# Designing a minibinder against a Hymenobacter DUF7668 protein

The target is a DUF7668 domain-containing protein from Hymenobacter, possibly just one domain of it. Its site is a stretch of strands and loops, rich in acidic side chains, with a hydrophobic patch alongside.

Target sequence: MAAGLFLGYLAIMNQHLSALMTQVVIDLVNGNYQKLVDESQEERQKPEWLEEAVRQYPGKLTQPPAEAFDGMDVYEIDGTHQVLAEFDLWVNNEPSDLTVKVLVYQPYENMRYTVWDLLVM

Starting binder, 92 residues: MLEVVWEEVVGEDGRLELREDGLRVKAFVYEVPGDLYRLRARLWVNGKLKKALKDLENEDDDAEFEVEADPYVADVRRRNGKVYVRVRRVEQ

Predicted complex (target, then binder):
């Protein structure tokens, strides 16, 4: 019981995190920076900072294939109800070192997040 | 048989640019929340990315791991505050 329940919970969590990151990346590709800031739960980023980070990176930001999100890095923050998800954005249809970091809050099904950082790592 | 393709001593934010057969390597240490650190490495082979990481308790902790992206293997090491990368290719 416990092992099977735990594995089902992790799969549901991963589905939510992947869906959330997919939507964040869609908004970055489409230049919807104000939307990303408005939806962020904390005052961490500004639309002009996100736009500048994208503009300064050589090439064109492009939508990754769906399977790319399986490679998303997730870090659980000890002592909190939060995870930090890191995703390497795709530029010119290839994975890059331009990384978006998104802080995600429990409960994960509510899709509450903050765009934490967007930087070359 | 493995043959050394690239060996580089890199600083705190390691960067290796090798322009052979579509190979690029980058390795570095960065801080994550909670005063913890990560050693991360990225290996691009023909536009495809393989990566690995290892959590560190202290900024100057030693660590090592490999990143495999056929036909290459990158050995990544943190030692004495520096990041080292060695790339080898499996040869016949």
């Amino acid at each position: 019981m416990a092992a099977g329940l735990f594995l089902g919970y992790l799969a549901i969590m991963n589905q939510h995190l992947s869906a959330l990151m997919t939507q964040v990346v869609i908004d970055l590709v489409n230049g919807n920076y104000q939307k990303l800031v408005d939806e962020s739960q904390e005052e961490r980023q500004k639309p002009e900072w996100l736009e500048e980070a994208v503009r300064q990176y050589p090439g064109k930001l492009t939508q990754p294939p769906a399977e790319a999100f399986d490679g998303m890095d997730v870090y659980e923050i000890d002592g909190t109800h939060q995870v930090l998800a890191e995703f390497d954005l795709w530029v010119n249809n290839e994975p890059s070192d331009l990384t978006v970091k998104v802080l995600v809050y429990q409960p994960y099904e509510n899709m509450r997040y903050t765009v934490w950082d967007l930087l070359v790592m | 048989m493995l043959e050394v393709v690239w060996e580089e001593v890199v600083g705190e934010d390691g960067r290796l640019e090798l322009r052979e057969d579509g190979l690029r390597v980058k390795a570095f240490v960065y801080e994550v929340p909670g005063d913890l650190y990560r050693l991360r490495a990225r290996l691009w082979v023909n536009g495809k990315l393989k990566k690995a990481l290892k959590d560190l308790e202290n900024e100057d902790d030693d660590a090592e791991f490999e990143v495999e992206a056929d036909p290459y293997v990158a050995d990544v090491r943190r030692r004495n505050g520096k990041v080292y990368v060695r790339v080898r290719r499996v040869e016949q």

All structures and binding effects here, however believable, are computed rather than measured.

The binder meets the site with strands 4, 5 and 6. Each mutant is built from the running best and compared with it. Residues belong to the binder unless assigned to the target.

## The acidic surface and target M121

The first mutant combines K26→Y and F28→V on strand 4. Both original residues rest against target M121; K26 also hydrogen-bonds to its backbone and forms a salt bridge with target D97. Relative to the starting design, predicted binding deteriorates. No reliable pose emerges; lost charge or lost packing could be responsible.

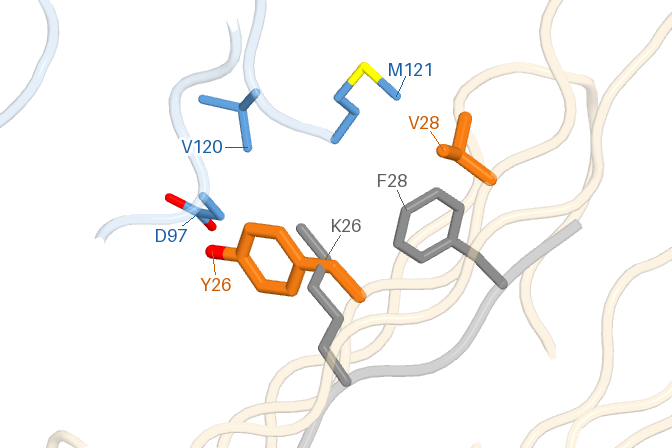
K26→Y and F28→V near target D97 and M121, with old side chains gray, new ones orange and target residues blue. Each close-up shows one of several predicted models, with close polar atoms joined by dashes; only those that persist from model to model count as bonds in the text.

Y30→F comes paired with R40→N. Y30 hydrogen-bonds to target E86 and touches target M121, while R40, on strand 5, forms salt bridges with target D73 and E86. Swap these in and the design ends up a far weaker binder in the prediction. Its placement is uncertain. Both substitutions remove a group that engages target E86, so neither can be blamed alone.

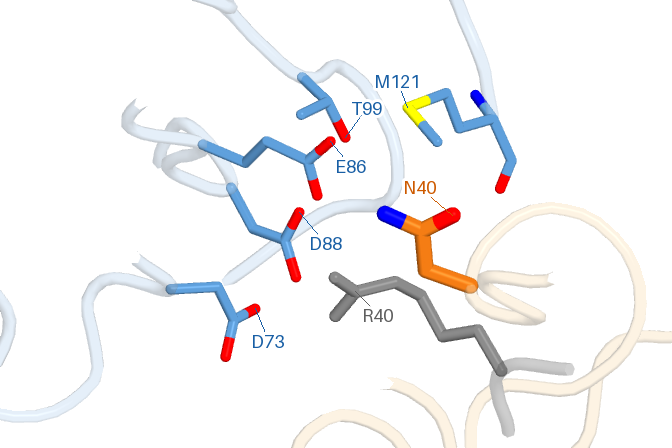
R40→N, overlaid on the earlier pose, near target D73, E86 and D88.

R40→M changes only the arginine that bridges target D73 and E86. The modelled complex holds far less tightly than the running best, with no dependable pose. Methionine is long but neutral, which suggests that this position needs its charge.

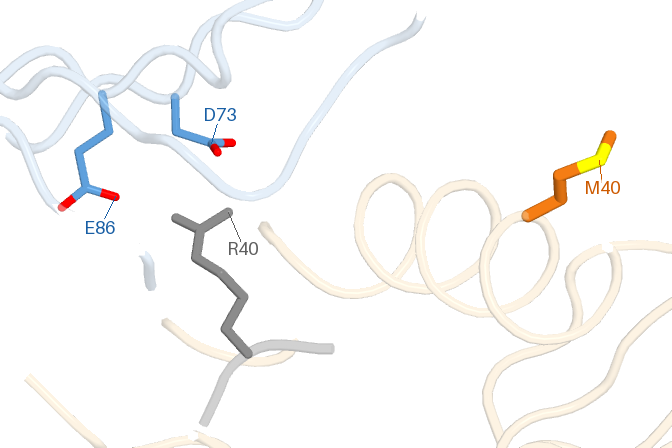
R40→M, overlaid on the earlier pose, beside target D73 and E86.

R40→K replaces the same bridging arginine with lysine. The binder is now predicted to bind far more readily, and this mutant becomes the running best. K40 makes the same two salt bridges, so the contacts do not explain the gain. Perhaps its compact ammonium group fits between the acids better than a broad guanidinium.

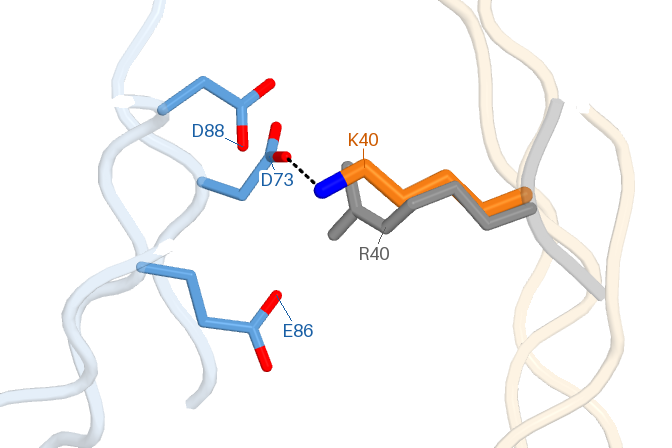
R40→K among target D73, E86 and D88.

R38→E reverses the charge of a strand 5 residue that lies against target Y75 and pairs with target E86. Predicted binding deteriorates sharply. The binder finds no convincing placement, probably because attraction to the acidic surface has turned into repulsion.

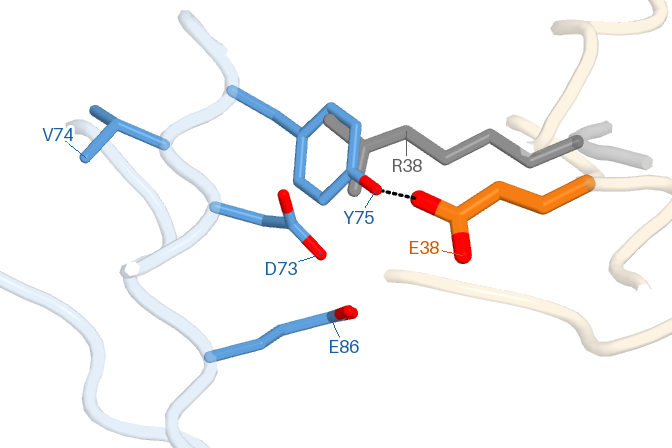
R38→E near target D73, Y75 and E86.

K51→N alters a strand 6 lysine that bridges target D73 and D88 and hydrogen-bonds to the backbone of target G71. The swap gives a weaker predicted binder. N51 manages only a hydrogen bond to target D88, and target D73 trades K40 for R38 as a partner. A short, neutral amide apparently cannot serve both acids.

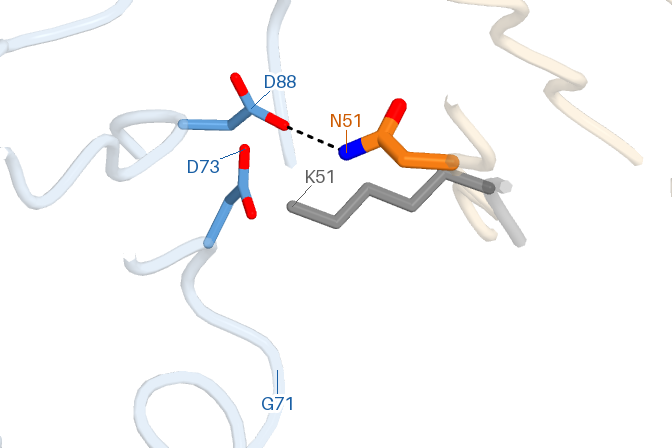
K51→N beside target G71, D73 and D88.

## The hydrophobic patch

P33→F replaces a strand 4 proline that, in the running best, touches target I77 and L84. The complex is computed to bind more tightly, and F33 is carried forward with K40. The ring keeps both contacts and adds target Y75, L103 and W116, although R38 leaves target Y75. Burying more nonpolar surface is the likely benefit.

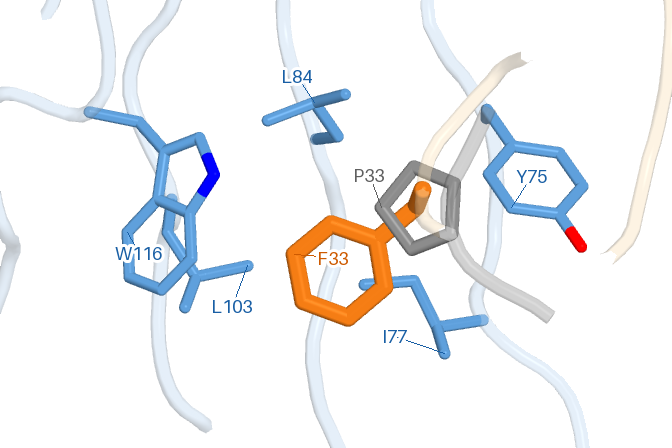
P33→F among target Y75, I77, L84, L103 and W116.

## Strands 5 and 6 and their neighboring loops

R42→A trims a well-connected strand 5 residue. R42 pairs with target D88, lies against target D97, and hydrogen-bonds to target T99 and the backbone of target M121. The binder is now expected to bind less readily. Alanine makes no lasting contact, and K40 switches from target D73 to D88. R15 picks up the backbone of target M121, apparently without making up the loss.

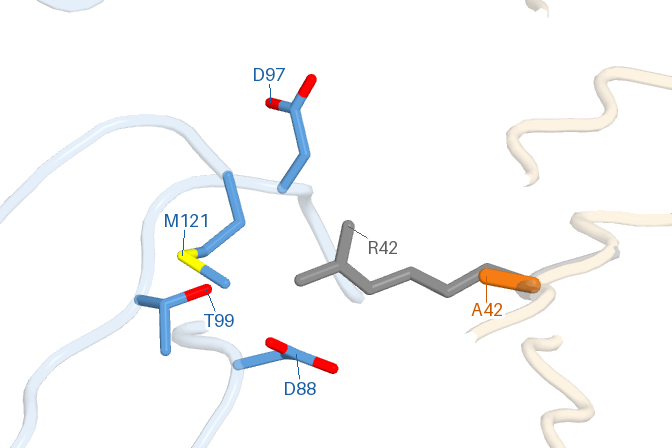
R42→A near target D88, D97, T99 and M121.

E57→K reverses a charge in a loop that has no stable contact with the target. Predicted binding stays about the same, and the substitution is not kept. K57 finds no partner either, suggesting that positive charge does little away from the target's acids.

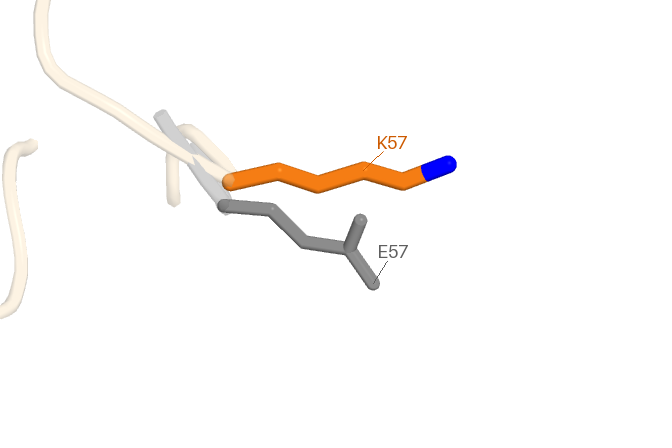
E57→K, with no target residue near enough to draw.

K40→R and R42→I together change the lysine bridging target D73 and E86 and the arginine reaching target D88, D97, T99 and M121. With both swapped in, the modelled binder is far weaker. R40 turns to target D88 and M121, while I42 only grazes target D97 and M121. W44 and K51 lose their hydrogen bonds to the target backbone, so the disturbance seems to spread through the polar network.

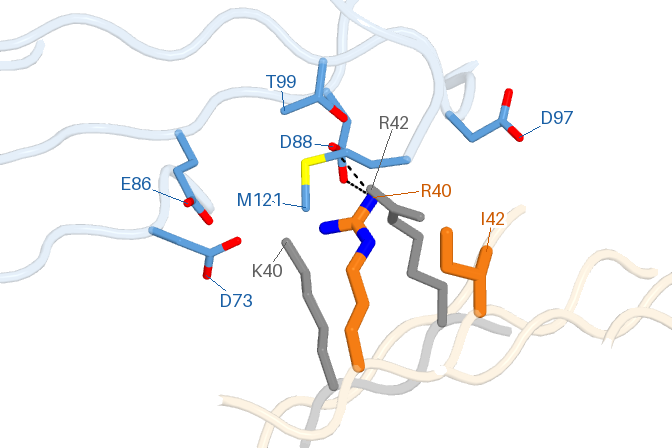
K40→R and R42→I near target D73, E86, D88, D97 and M121.

L49→P changes a strand 6 leucine resting on target P95. The predicted complex is far less tight than the running best. Proline still touches target P95, though K26 loses its hydrogen bond to target M121. These contacts hardly explain so large a drop; proline, lacking a backbone NH, may distort the strand.

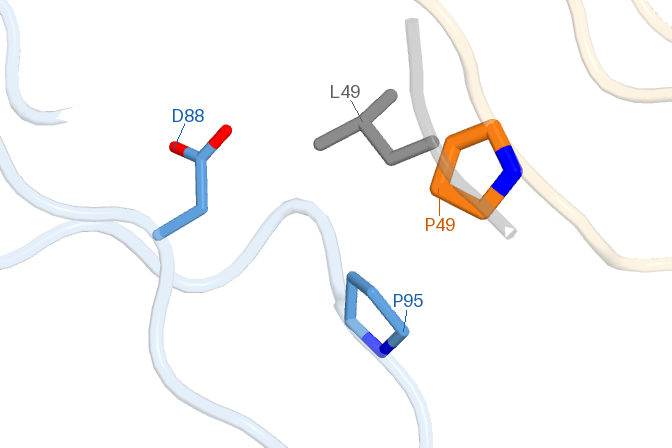
L49→P beside target D88 and P95.

W44→S replaces a strand 5 tryptophan that lies on target D97 and hydrogen-bonds to the backbone of target P95. In the model, the binder now binds far less readily. Serine holds no steady contact, the pose shifts, and R38 and K51 lose their bridges to target E86 and D88, respectively. The large indole probably helps seat the whole sheet.

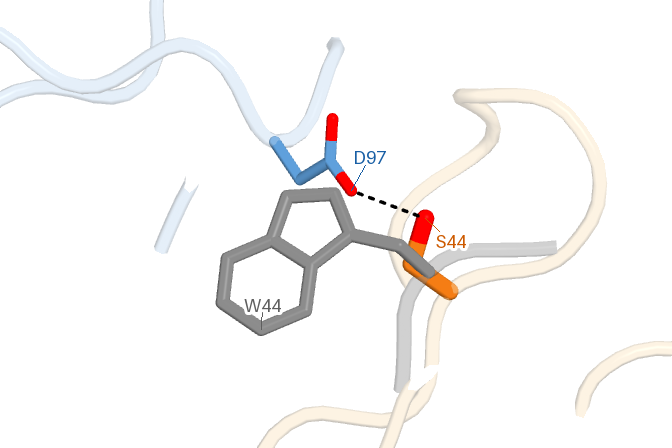
W44→S near target D97, with the old binder overlaid on the new pose.

K40→P puts proline in place of the lysine between target D73 and E86. Computed binding deteriorates greatly, and no trustworthy pose remains. The substitution removes the charge and probably disrupts strand 5 as well.

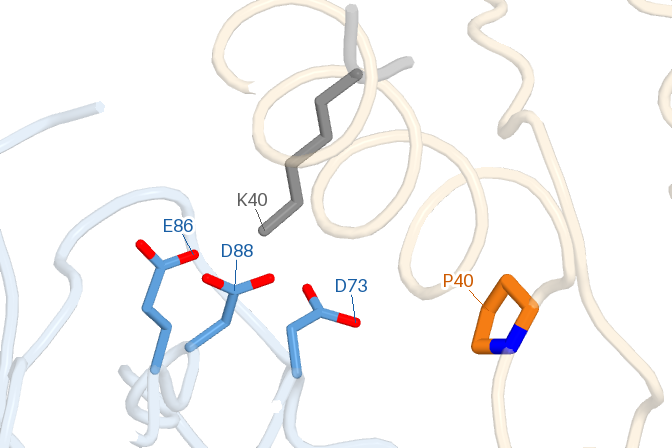
K40→P, overlaid on the earlier pose, near target D73, E86 and D88.

D35→E and R38→H alter a loop residue that brushes target Y75 and an arginine paired with target E86. The design ends up a far weaker predicted binder. E35 has no persistent contact, and H38 leans on target Y75 without a salt bridge. Histidine is short and mostly neutral, so lost charge is a plausible cause, though D35→E may contribute.

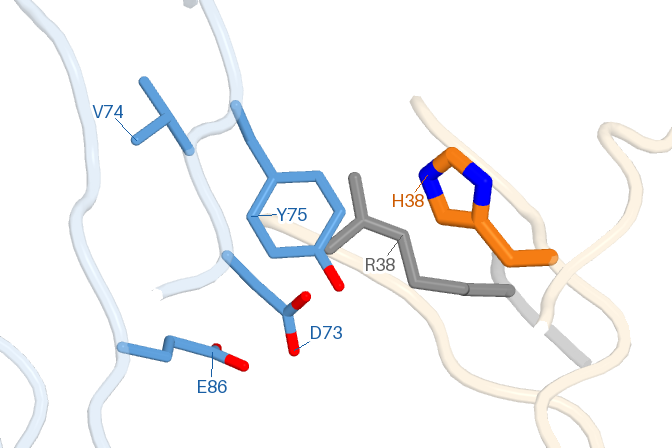
R38→H near target D73, Y75 and E86.

R42→Q puts an amide where arginine engages target D88, D97, T99 and M121. The complex is predicted to bind far less tightly than the running best. Q42 scarcely reaches target D88 and D97, so polarity alone seems insufficient. The contacts do not explain why it costs more than alanine.

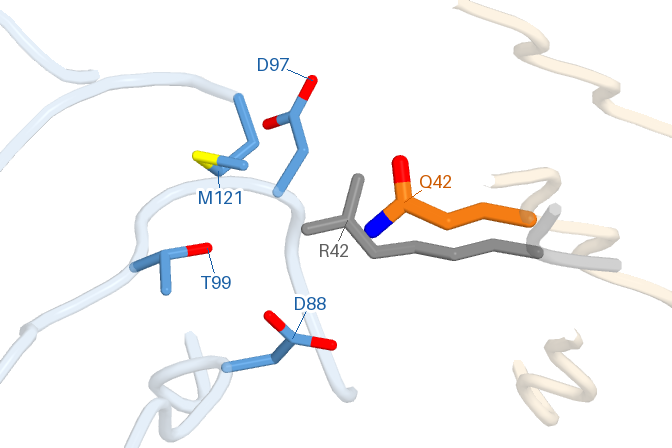
R42→Q near target D88, D97, T99 and M121.

R42→Y offers those same four target residues an aromatic ring. The binder is expected to bind about as before, and R42 stays. Y42 hydrogen-bonds to target D88 and lies against target D88, D97 and M121. Elsewhere, K40 and K48 gain bridges to target D88 and E94, respectively, while several hydrogen bonds to the target backbone disappear. Reach, packing and a hydrogen bond can apparently stand in for charge here.

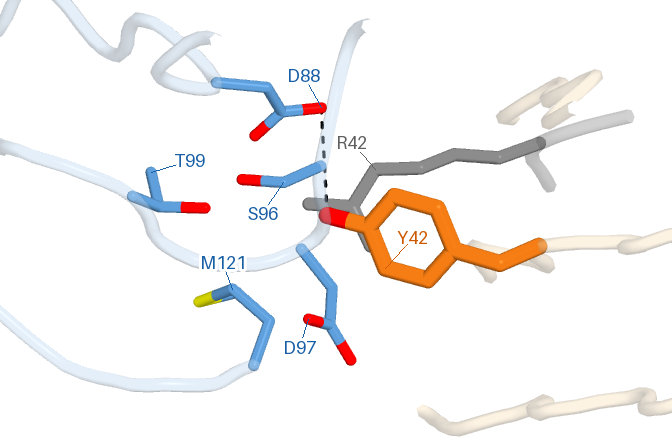
R42→Y near target D88, S96, D97 and M121.

## Around target Y75 and D78

D21→G accompanies L36→R. D21 sits in a loop without stable target contact, and L36, on strand 5, touches target Y75. Predicted binding improves, and both substitutions join the running best. R36 still lies along target Y75 and adds a salt bridge to target D78; R38 regains target Y75, while F33 loses target L103. The new bridge is the likeliest reason, but G21, though it makes no steady contact, could help indirectly.

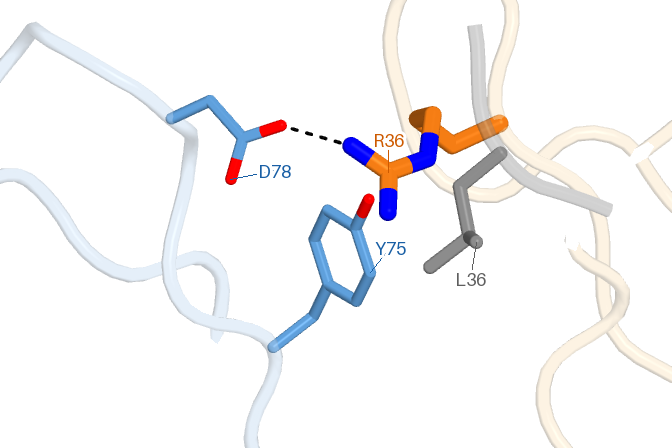
L36→R beside target Y75 and D78.

V32→Y and R36→M change two residues that touch target Y75, the arginine also pairing with target D78. Swap them in and the computed binder is far weaker. Y32 contacts target Y75 and L84, M36 has no lasting partner, and F33 exchanges target Y75 for L103. The missing salt bridge, crowding by the tyrosine, or both may be at fault.

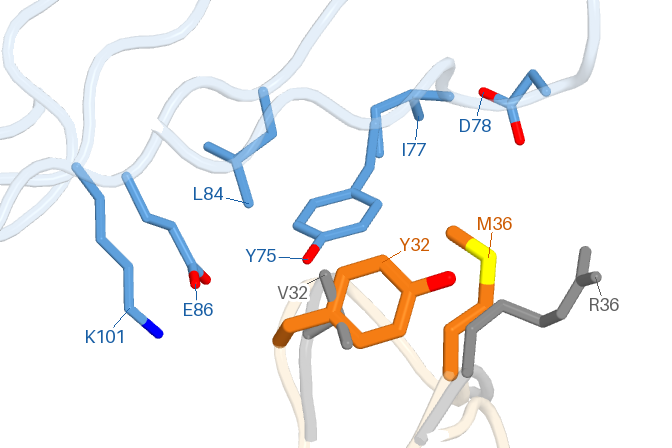
V32→Y and R36→M near target Y75, I77, D78 and L84.

## The acidic strands and the loop at target P95

K40→R is combined with L49→N, changing the partner of target D73 and E86 and a leucine lying on target P95. The modelled complex binds less tightly than the running best. R40 bridges target E86 and D88 and touches target M121, which K26 no longer contacts. N49 hydrogen-bonds to the backbone of target P95. Either the rearranged charges or the lost nonpolar contact could account for the decline.

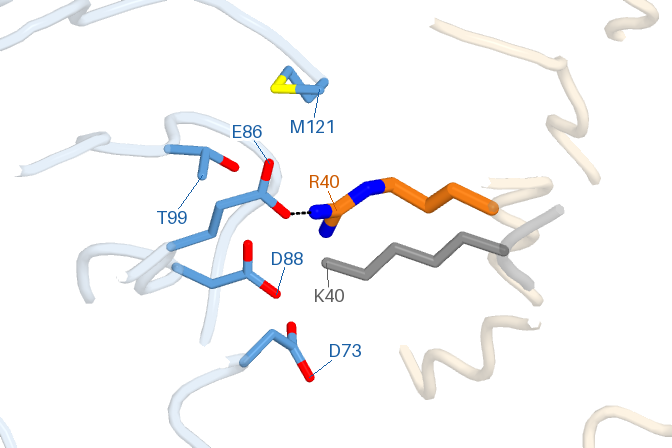
K40→R near target D73, E86, D88 and M121.

## The whole interface

The overall best design carries D21→G, P33→F, L36→R and R40→K. It is predicted to bind far better than the starting design, with a confidently modelled interface.

Final sequence: MLEVVWEEVVGEDGRLELREGGLRVKAFVYEVFGDRYRLKARLWVNGKLKKALKDLENEDDDAEFEVEADPYVADVRRRNGKVYVRVRRVEQ

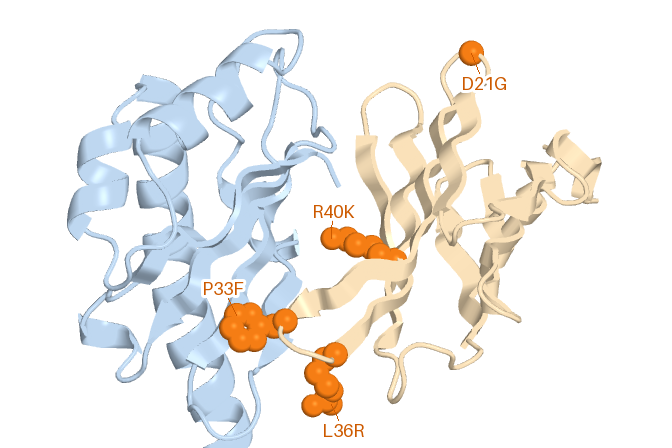
The final complex, with the target pale blue, the binder pale orange and side chains that differ from the start as orange spheres.

The predictions favor positive side chains placed directly opposite the target's acids: K40 at target D73 and E86, R38 at target E86, K51 at target D73 and D88, and probably R36 at target D78. Position 40 prefers lysine to arginine. R24 and K26 pair with target D97, while F28 and Y30 cover target M121, though none of these four is tested alone.

They also favor large rings at two places: phenylalanine at 33 for the hydrophobic patch, and tryptophan at 44 against target P95 and D97. Position 42 appears to need a large side chain that both packs and hydrogen-bonds, such as arginine or tyrosine.

The changes to avoid, by these predictions, are neutralizing or reversing the charges at 38, 40 and 51, shortening the side chains at 42 and 44, and putting proline into the strands at 40 or 49.